Designing a minibinder for a thioesterase domain-containing protein

The target is a thioesterase domain-containing protein from Pseudomonadota.

Target sequence: MSETGPTKDDGRGAFSTAGPGAAGKTGLELMRGGIGADMSGRPGIGRSLNFWLAEVDDGRVVFEGEPGKESLNPLGIIHGGWMLTIIDSACGCATMTALEAGIGYTTLETKVNMVRAIQPNSGVYRCEGVLLARGRQIITSEAKVIGPDGKLYAHGTSTCMVLRPKS

Starting binder: SDLRIEMTSLVIVEDNGVLIVDYDIFDAEDDELVYQVKVVDDAEDGTIYVIIRPLDDDDGSPVTVLEVDSYNEEKILELVRDLE

Predicted complex (target, then binder):
């Protein structure tokens, strides 16, 4: 390591993506490379909360996750923030799939409705994020959390801003 | 149907000319929340999206996305009524 810096760049709000080999790849190409992958040696919200990228298409991603004891509240049920986080991630990553090489995004807001509480030890949840509109500056998206029982647990929408170089 | 609308959130992104407004829409008779609407007003690109989500107990009913030339609360109620 030839230099010291602050905390590692997590890619959120960044103009570029993490890691060597990212140059020249579109957001879709980068996201497809992340299916099932863990960025070894780096902390990330999906690793901390035990969710991971399972599917990637143009304008669509699916995360899967199994919230564990680190996500419990003091009363022993899964904290609602787990669903908030996976929805935000799905919306942001769906946005990433629509971006040209070298272009990033940042989330302006994410709104979530909680429908059902996740019980501990209840299995794998799926969160599908899809784009609703693809403007030059603004991309909007939605995501839904579906449980192993096939029921809806939460849904949300998000607004992301595309970060383009000034010209 | 009789609907009542309330603005619940306003986000202003000054440097980019973007306004994001959330509305809740209630059945006027029993005050049940029946729709949520997000307006994304991108003045720089001249684009306004109206995103309408029907709410009910059990489903993730499909969101409707509309582009409009202008909006106010009465226009939003008209758009929602046209979906019913």
């Amino acid at each position: 390591m030839s230099e010291t810096g602050p905390t590692k760049d997590d890619g959120r709000g960044a103009f570029s993506t993490a890691g060597p080999g990212a140059a020249g790849k579109t957001g879709l190409e980068l996201m497809r490379g992340g299916i099932g992958a863990d960025m070894s040696g780096r902390p990330g919200i999906g690793r901390s909360l035990n969710f991971w990228l399972a599917e990637v298409d143009d304008g669509r991603v699916v995360f899967e996750g199994e919230p564990g004891k680190e996500s419990l509240n003091p009363l022993g049920i899964i904290h609602g923030g787990w669903m908030l986080t996976i929805i935000d991630s799905a919306c942001g990553c769906a946005t990433m799939t629509a971006l040209e090489a070298g272009i990033g995004y940042t989330t302006l807001e994410t709104k979530v409705n909680m429908v059902r509480a996740i019980q501990p030890n209840s299995g794998v949840y799926r969160c599908e994020g899809v784009l609703l509109a693809r403007g030059r500056q603004i991309i909007t998206s939605e995501a839904k959390v579906i449980g192993p029982d096939g029921k809806l647990y939460a849904h949300g929408t998000s607004t992301c801003m595309v970060l383009r170089p000034k010209s | 149907s009789d609907l009542r609308i309330e603005m619940t959130s306003l986000v202003i992104v000054e440097d980019n000319g973007v306004l994001i407004v959330d509305y809740d829409i209630f059945d006027a008779e029993d005050d049940e929340l029946v729709y949520q609407v997000k307006v994304v007003d991108d003045a720089e690109d001249g684009t306004i999206y109206v995103i309408i989500r029907p709410l009910d107990d059990d489903d993730g009913s499909p969101v409707t996305v509309l582009e409009v030339d202008s909006y106010n609360e009465e226009k939003i109620l008209e758009l929602v009524r046209d979906l019913e």

Every structure and every effect on binding described here is a computed prediction, not a measurement.

1. How is V63T expected to bind relative to the starting binder? Likely better. In a binder loop, V63 rests against the target's L132 and E142. Threonine keeps the L132 contact and adds a hydrogen bond to E142, although the binder's R53 loses its salt bridge to that glutamate. A side chain with both a methyl and a hydroxyl seems to suit this half-polar spot. The variant becomes the parent sequence.

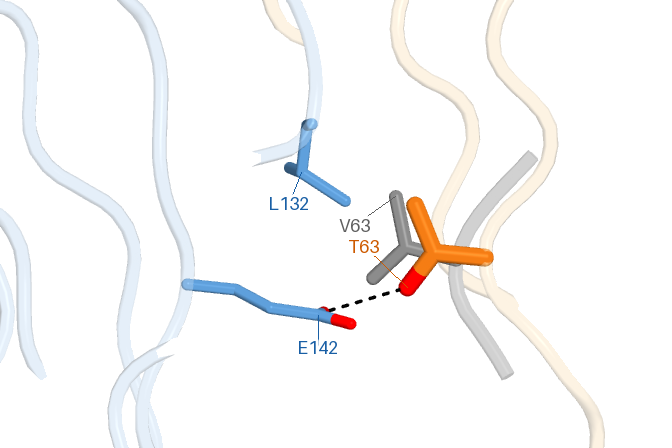
V63T beside target L132 and E142, with the old side chain gray, the new one orange and target residues blue. These views use one predicted model apiece and draw its polar contacts as dashes; a bond that most other predictions lack is treated as absent in the text.

2. What do D45S and I51D do to the predicted strength of the complex? They weaken it. Serine loses the hydrogen bonds from the binder's loop residue D45 to the backbone of target R136 and Q137. On strand 4, D51 hydrogen-bonds to target T140, where isoleucine packed, but brings a charge against the target's nonpolar L132. Either mutation could be costly.

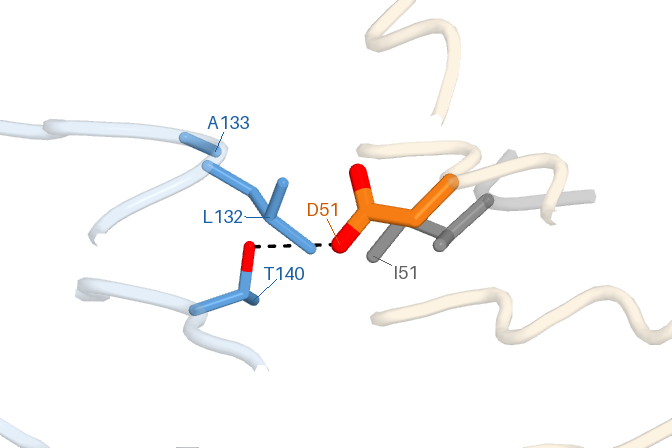
I51D with target L132, A133 and T140.

3. Do N16V, V40Y and T63Y tend to improve or spoil predicted binding? They spoil it badly, leaving no reliable bound structure. In the parent sequence, N16 hydrogen-bonds to target Q137, V40 touches target I138, and T63 bonds to target E142. The bulky tyrosines may not fit, but there are no new contacts to test that idea against.

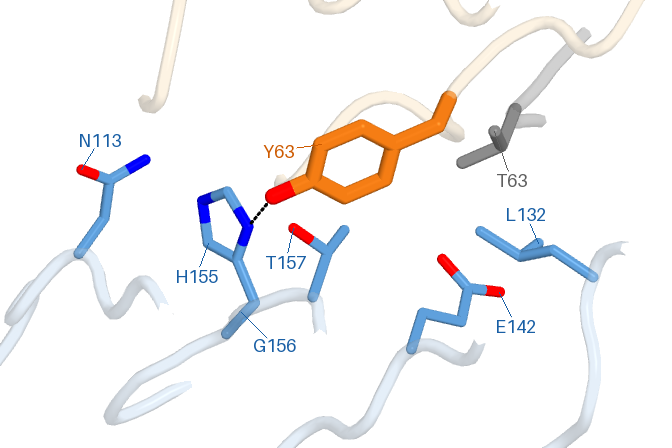
T63Y with nearby target residues, including L132, E142 and H155.

4. What binding outcome is expected from Q36E and L55R? Likely weaker binding. On strand 3, Q36 only grazes the target's K111 and N113, whereas glutamate forms a salt bridge with the first and a hydrogen bond with the second. Loop position 55 stays marginal, and the binder's T8 loses its bond to K111. The contacts do not readily explain the decline.

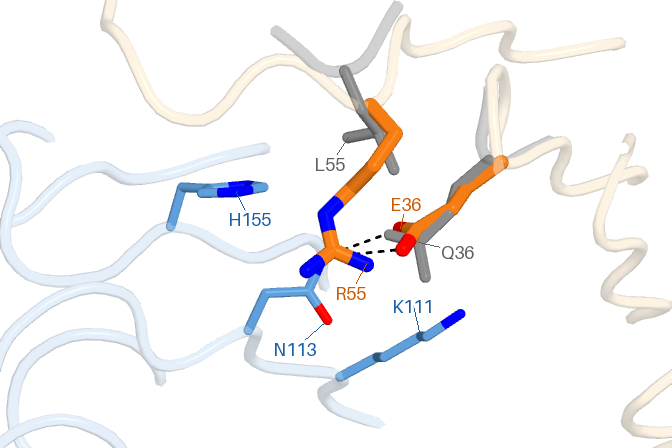
Q36E and L55R with target K111, N113 and H155.

5. How do V13F and N16I affect the modelled strength of the complex? They strengthen it. On strand 1, phenylalanine covers target L108 as valine did. In the adjoining loop, isoleucine gives up a side-chain hydrogen bond to target Q137 but keeps the backbone one and still lies against target M161. More nonpolar surface against leucine and methionine plausibly helps, though neither mutation is tested alone. Both enter the parent sequence.

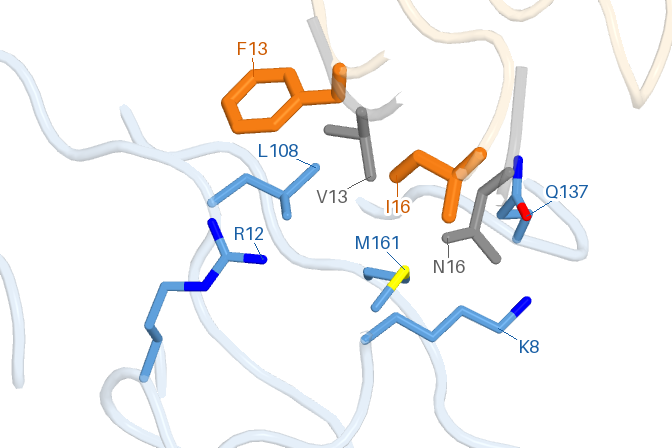
N16I and V13F with nearby target residues, including L108, Q137 and M161.

6. Are T8S, Q36E and D45E predicted to help or harm binding? They tend to harm it. S8 loses threonine's faint contact with target K111, while E36 again pairs with target K111 and N113. The longer E45 leans on target Q137 instead of hydrogen-bonding to its backbone, which may outweigh the new salt bridge.

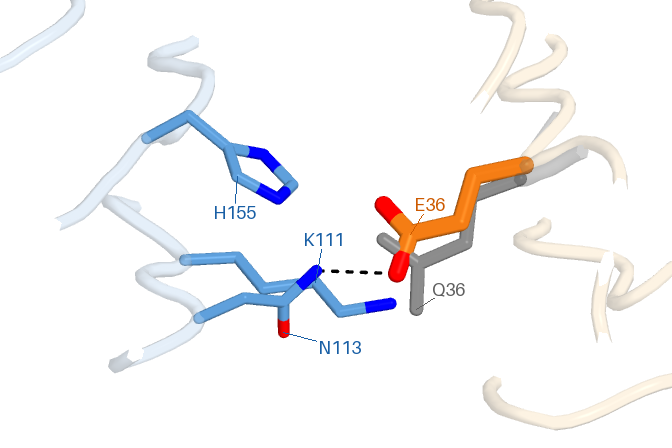
Q36E with target K111, N113 and H155.

7. How is Q36R expected to compare with the parent sequence? Binding is likely impaired. Arginine gains a hydrogen bond to target N113, but the binder's K38 now sits close to the target's K111. Crowded positive charge is a possible cost, and this lone mutation shows that an added hydrogen bond need not be a net gain.

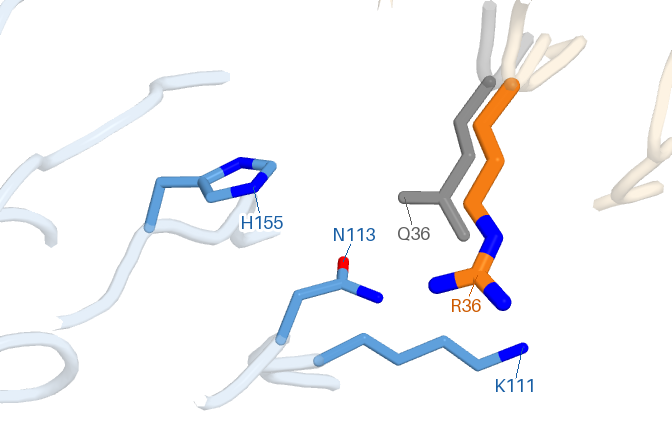
Q36R with target K111, N113 and H155.

8. What do V18A, E44V and V65I do to the computed strength of the complex? They weaken it greatly. On strand 2, alanine scarcely reaches target I138, which V18 packed against. Position 44 stays peripheral, and I65 on strand 5 adds target A133 to its L132 contact. The binder's D45 also loses its bond to the target's Q137 backbone. Lost cover over I138 is a plausible cause, though it is not isolated.

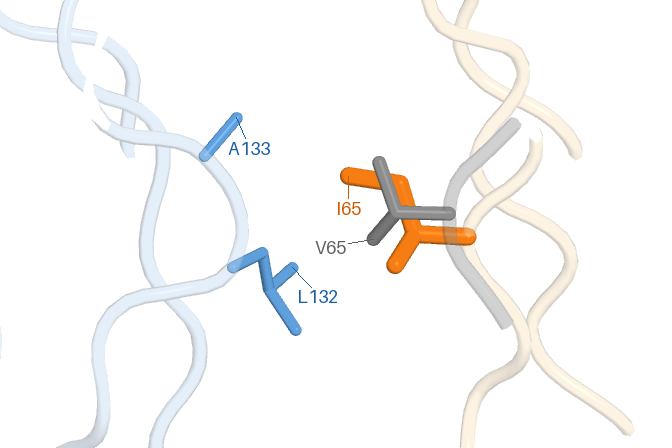
V65I with target L132 and A133.

9. Do K38H, E44N and L55Q tend to improve or spoil modelled binding? They spoil it severely. On strand 3, histidine trades the K38 salt bridge with target E109 for a hydrogen bond to target T159. Positions 44 and 55 remain on the fringe, and the binder's D45 again releases target Q137. A short, mostly neutral histidine is probably a poor substitute for lysine here.

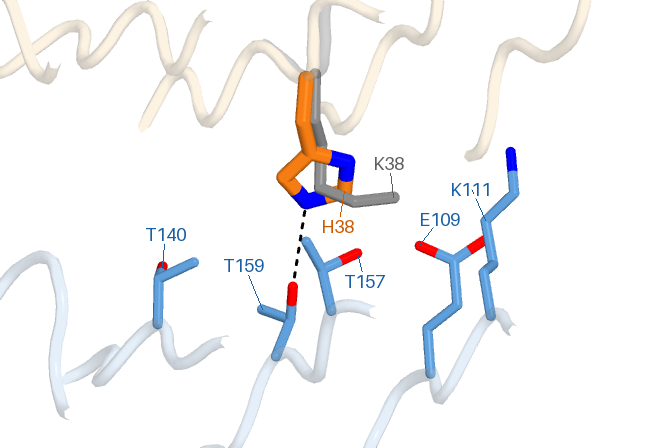
K38H with nearby target residues, including E109, T157 and T159.

10. What is the expected outcome of Q36R, V40T and E44P? Binding is likely much impaired. R36 bonds to target N113, while the more polar T40 only brushes target T140, where valine sat snugly. Proline may reshape the binder's loop, since neighboring D45 loses its bond to the target's Q137 backbone. These losses could compound the cost of Q36R.

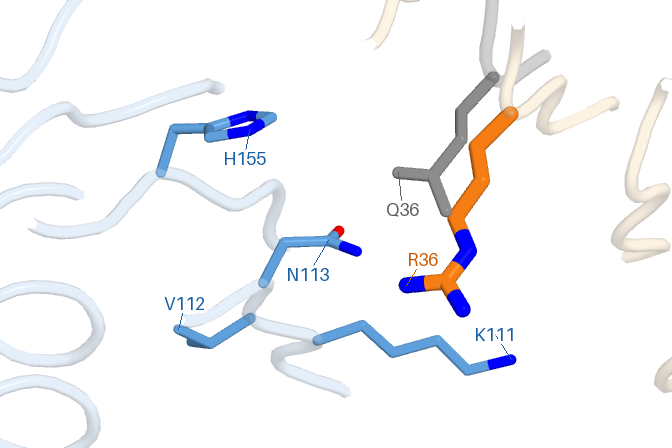
Q36R with target K111, V112, N113 and H155.

11. How do Q36N and V40L change the predicted strength of the complex? They reduce it. N36, like glutamine, hardly meets target K111 and N113. Leucine keeps valine's contact with target T140, but the binder's I51 comes off target L132. The larger side chain may disturb neighboring packing.

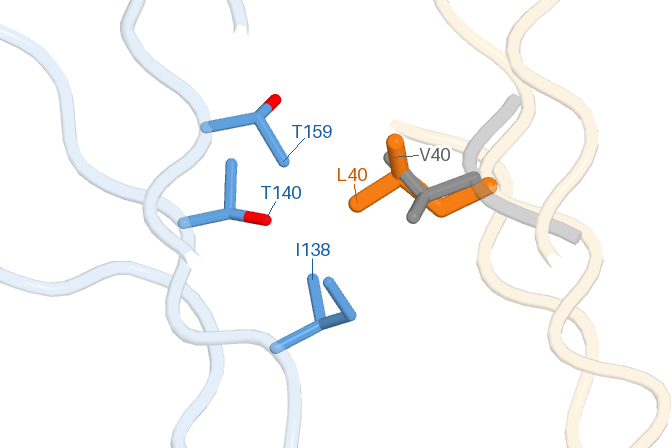
V40L with target I138, T140 and T159.

12. Is A28V predicted to improve or spoil binding? It seems to do neither. Neither side chain at this binder loop position makes lasting contact with the target, and the mutation is not kept.

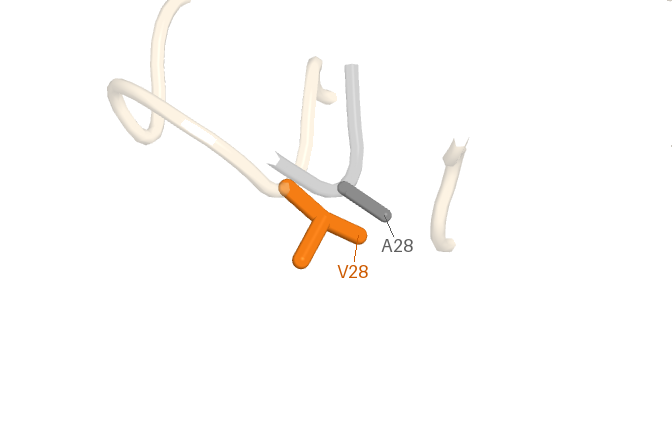
A28V, with no target residue near enough to draw.

13. How are I16S, I51V and V65E expected to compare with the parent sequence? Likely far worse, with no dependable bound structure. I16 had covered target M161, I51 target L132 and T140, and V65 target L132. Shrinking two of these side chains and charging the third presumably strips away too much nonpolar contact.

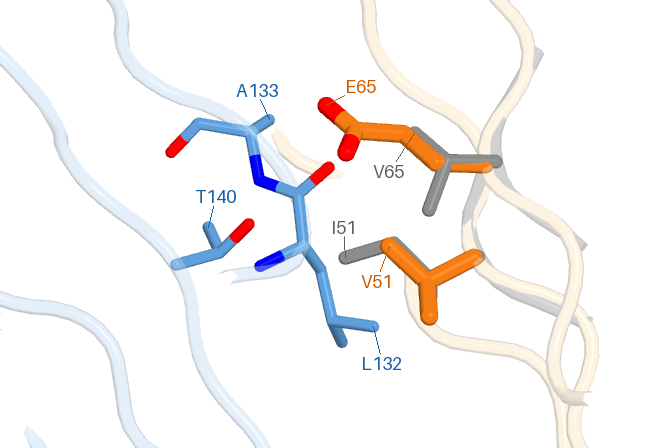
V65E and I51V laid onto the parent sequence's pose, with target L132, A133 and T140.

14. What does E44K do to the modelled strength of the complex? Nothing notable. Both side chains merely skim target Q137, so this loop position appears indifferent even to charge reversal. The parent sequence keeps E44.

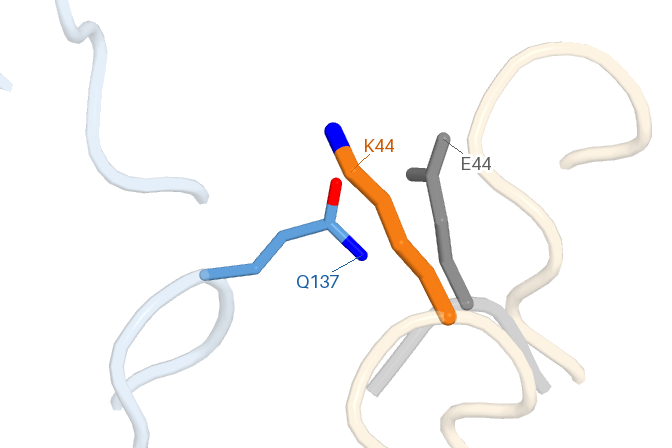
E44K beside target Q137.

15. Do D22H, I51F and N72D tend to improve or spoil predicted binding? They improve it. On strand 2, D22 placed a negative charge near the target's E109, whereas histidine hydrogen-bonds to that glutamate and lies against target K111. F51 extends isoleucine's contacts with target L132 and T140 to A133. Position 72 has no steady contact before or after. The binder's K38 also gains hydrogen bonds to target T157, T159 and the S158 backbone. Relieved repulsion and broader packing may both contribute, and all three mutations join the parent sequence.

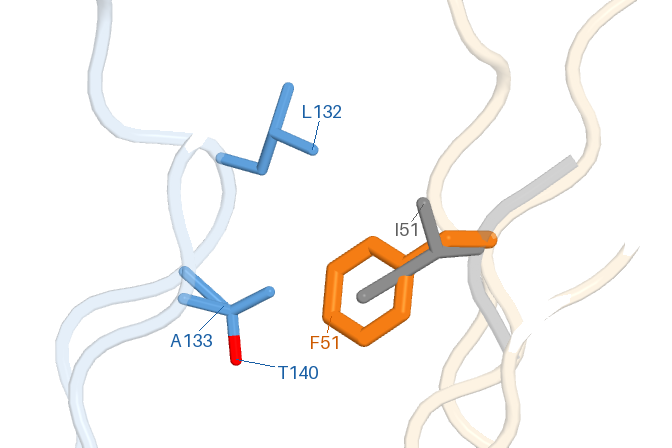
I51F with target L132, A133 and T140.

16. What binding outcome is expected from V11N and Q36R? Likely comparable to the parent sequence. On strand 1, N11 bonds to target E109, which valine did not reach, but the binder's K38 loses its salt bridge there. R36 keeps glutamine's bond to target N113 while bringing positive charge near target K111. Gains and losses may cancel, and neither mutation is kept.

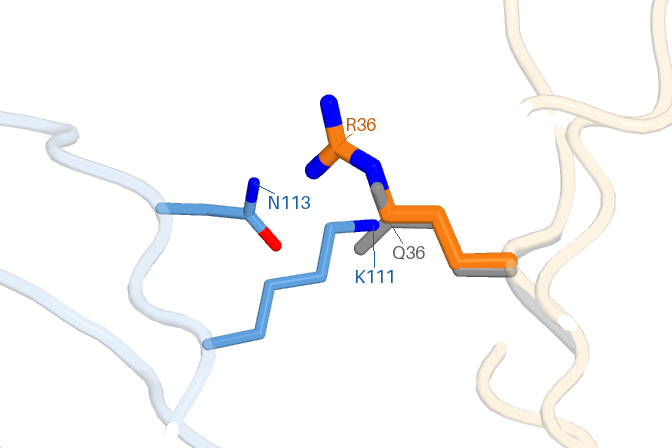
Q36R with target K111 and N113.

17. What do I16S and V65R do to the predicted strength of the complex? They weaken it sharply. Serine retains the backbone bond to target Q137 but leaves target M161. Arginine bonds to the backbone of target L132 instead of packing against it, and the binder's D45 loses its hold on target R136 and Q137. Polar side chains seem ill suited to replace these nonpolar contacts.

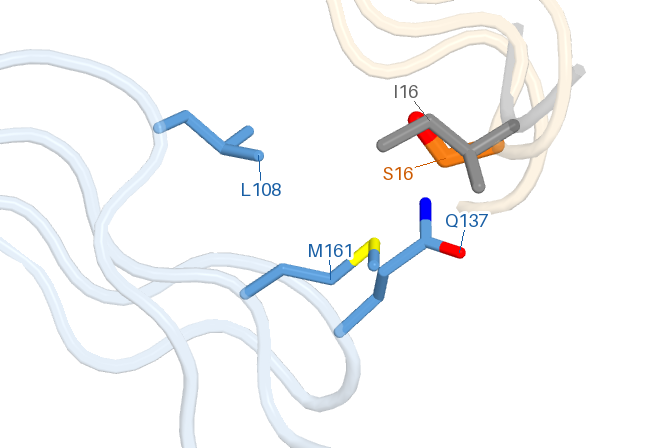
I16S with target L108, Q137 and M161.

The best design is variant 15, which carries V13F, N16I, D22H, I51F, V63T and N72D and is predicted to bind far better than the starting binder.

Final binder: SDLRIEMTSLVIFEDIGVLIVHYDIFDAEDDELVYQVKVVDDAEDGTIYVFIRPLDDDDGSPTTVLEVDSYDEEKILELVRDLE

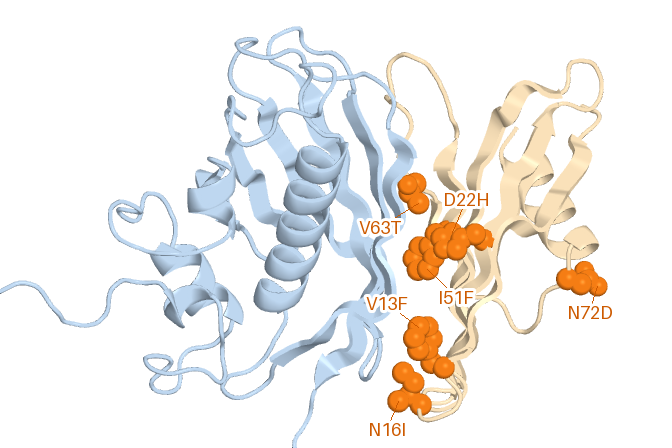
The final complex, with the target pale blue, the binder pale orange and the side chains that differ from the start as orange spheres.

The predictions favor a binder that lays nonpolar side chains across the target's exposed strands: F13 on L108, I16 on M161, V18 and V40 on I138, and F51 and V65 around L132. Polar partners complete the interface, with the binder's H22 and K38 at target E109, T63 at target E142, and D45 at the backbone of the target's R136 and Q137. Of the retained mutations, only V63T is shown to help by itself.

The predictions disfavor variants that shrink those nonpolar side chains or make them polar, or that replace K38 or D45, although these mutations all come in combinations. Extra bulk is not always welcome either, as variants with leucine or tyrosine at binder position 40 fare worse. No variant that replaces Q36 improves on its parent sequence, while the single mutations at binder positions 28 and 44 make little predicted difference.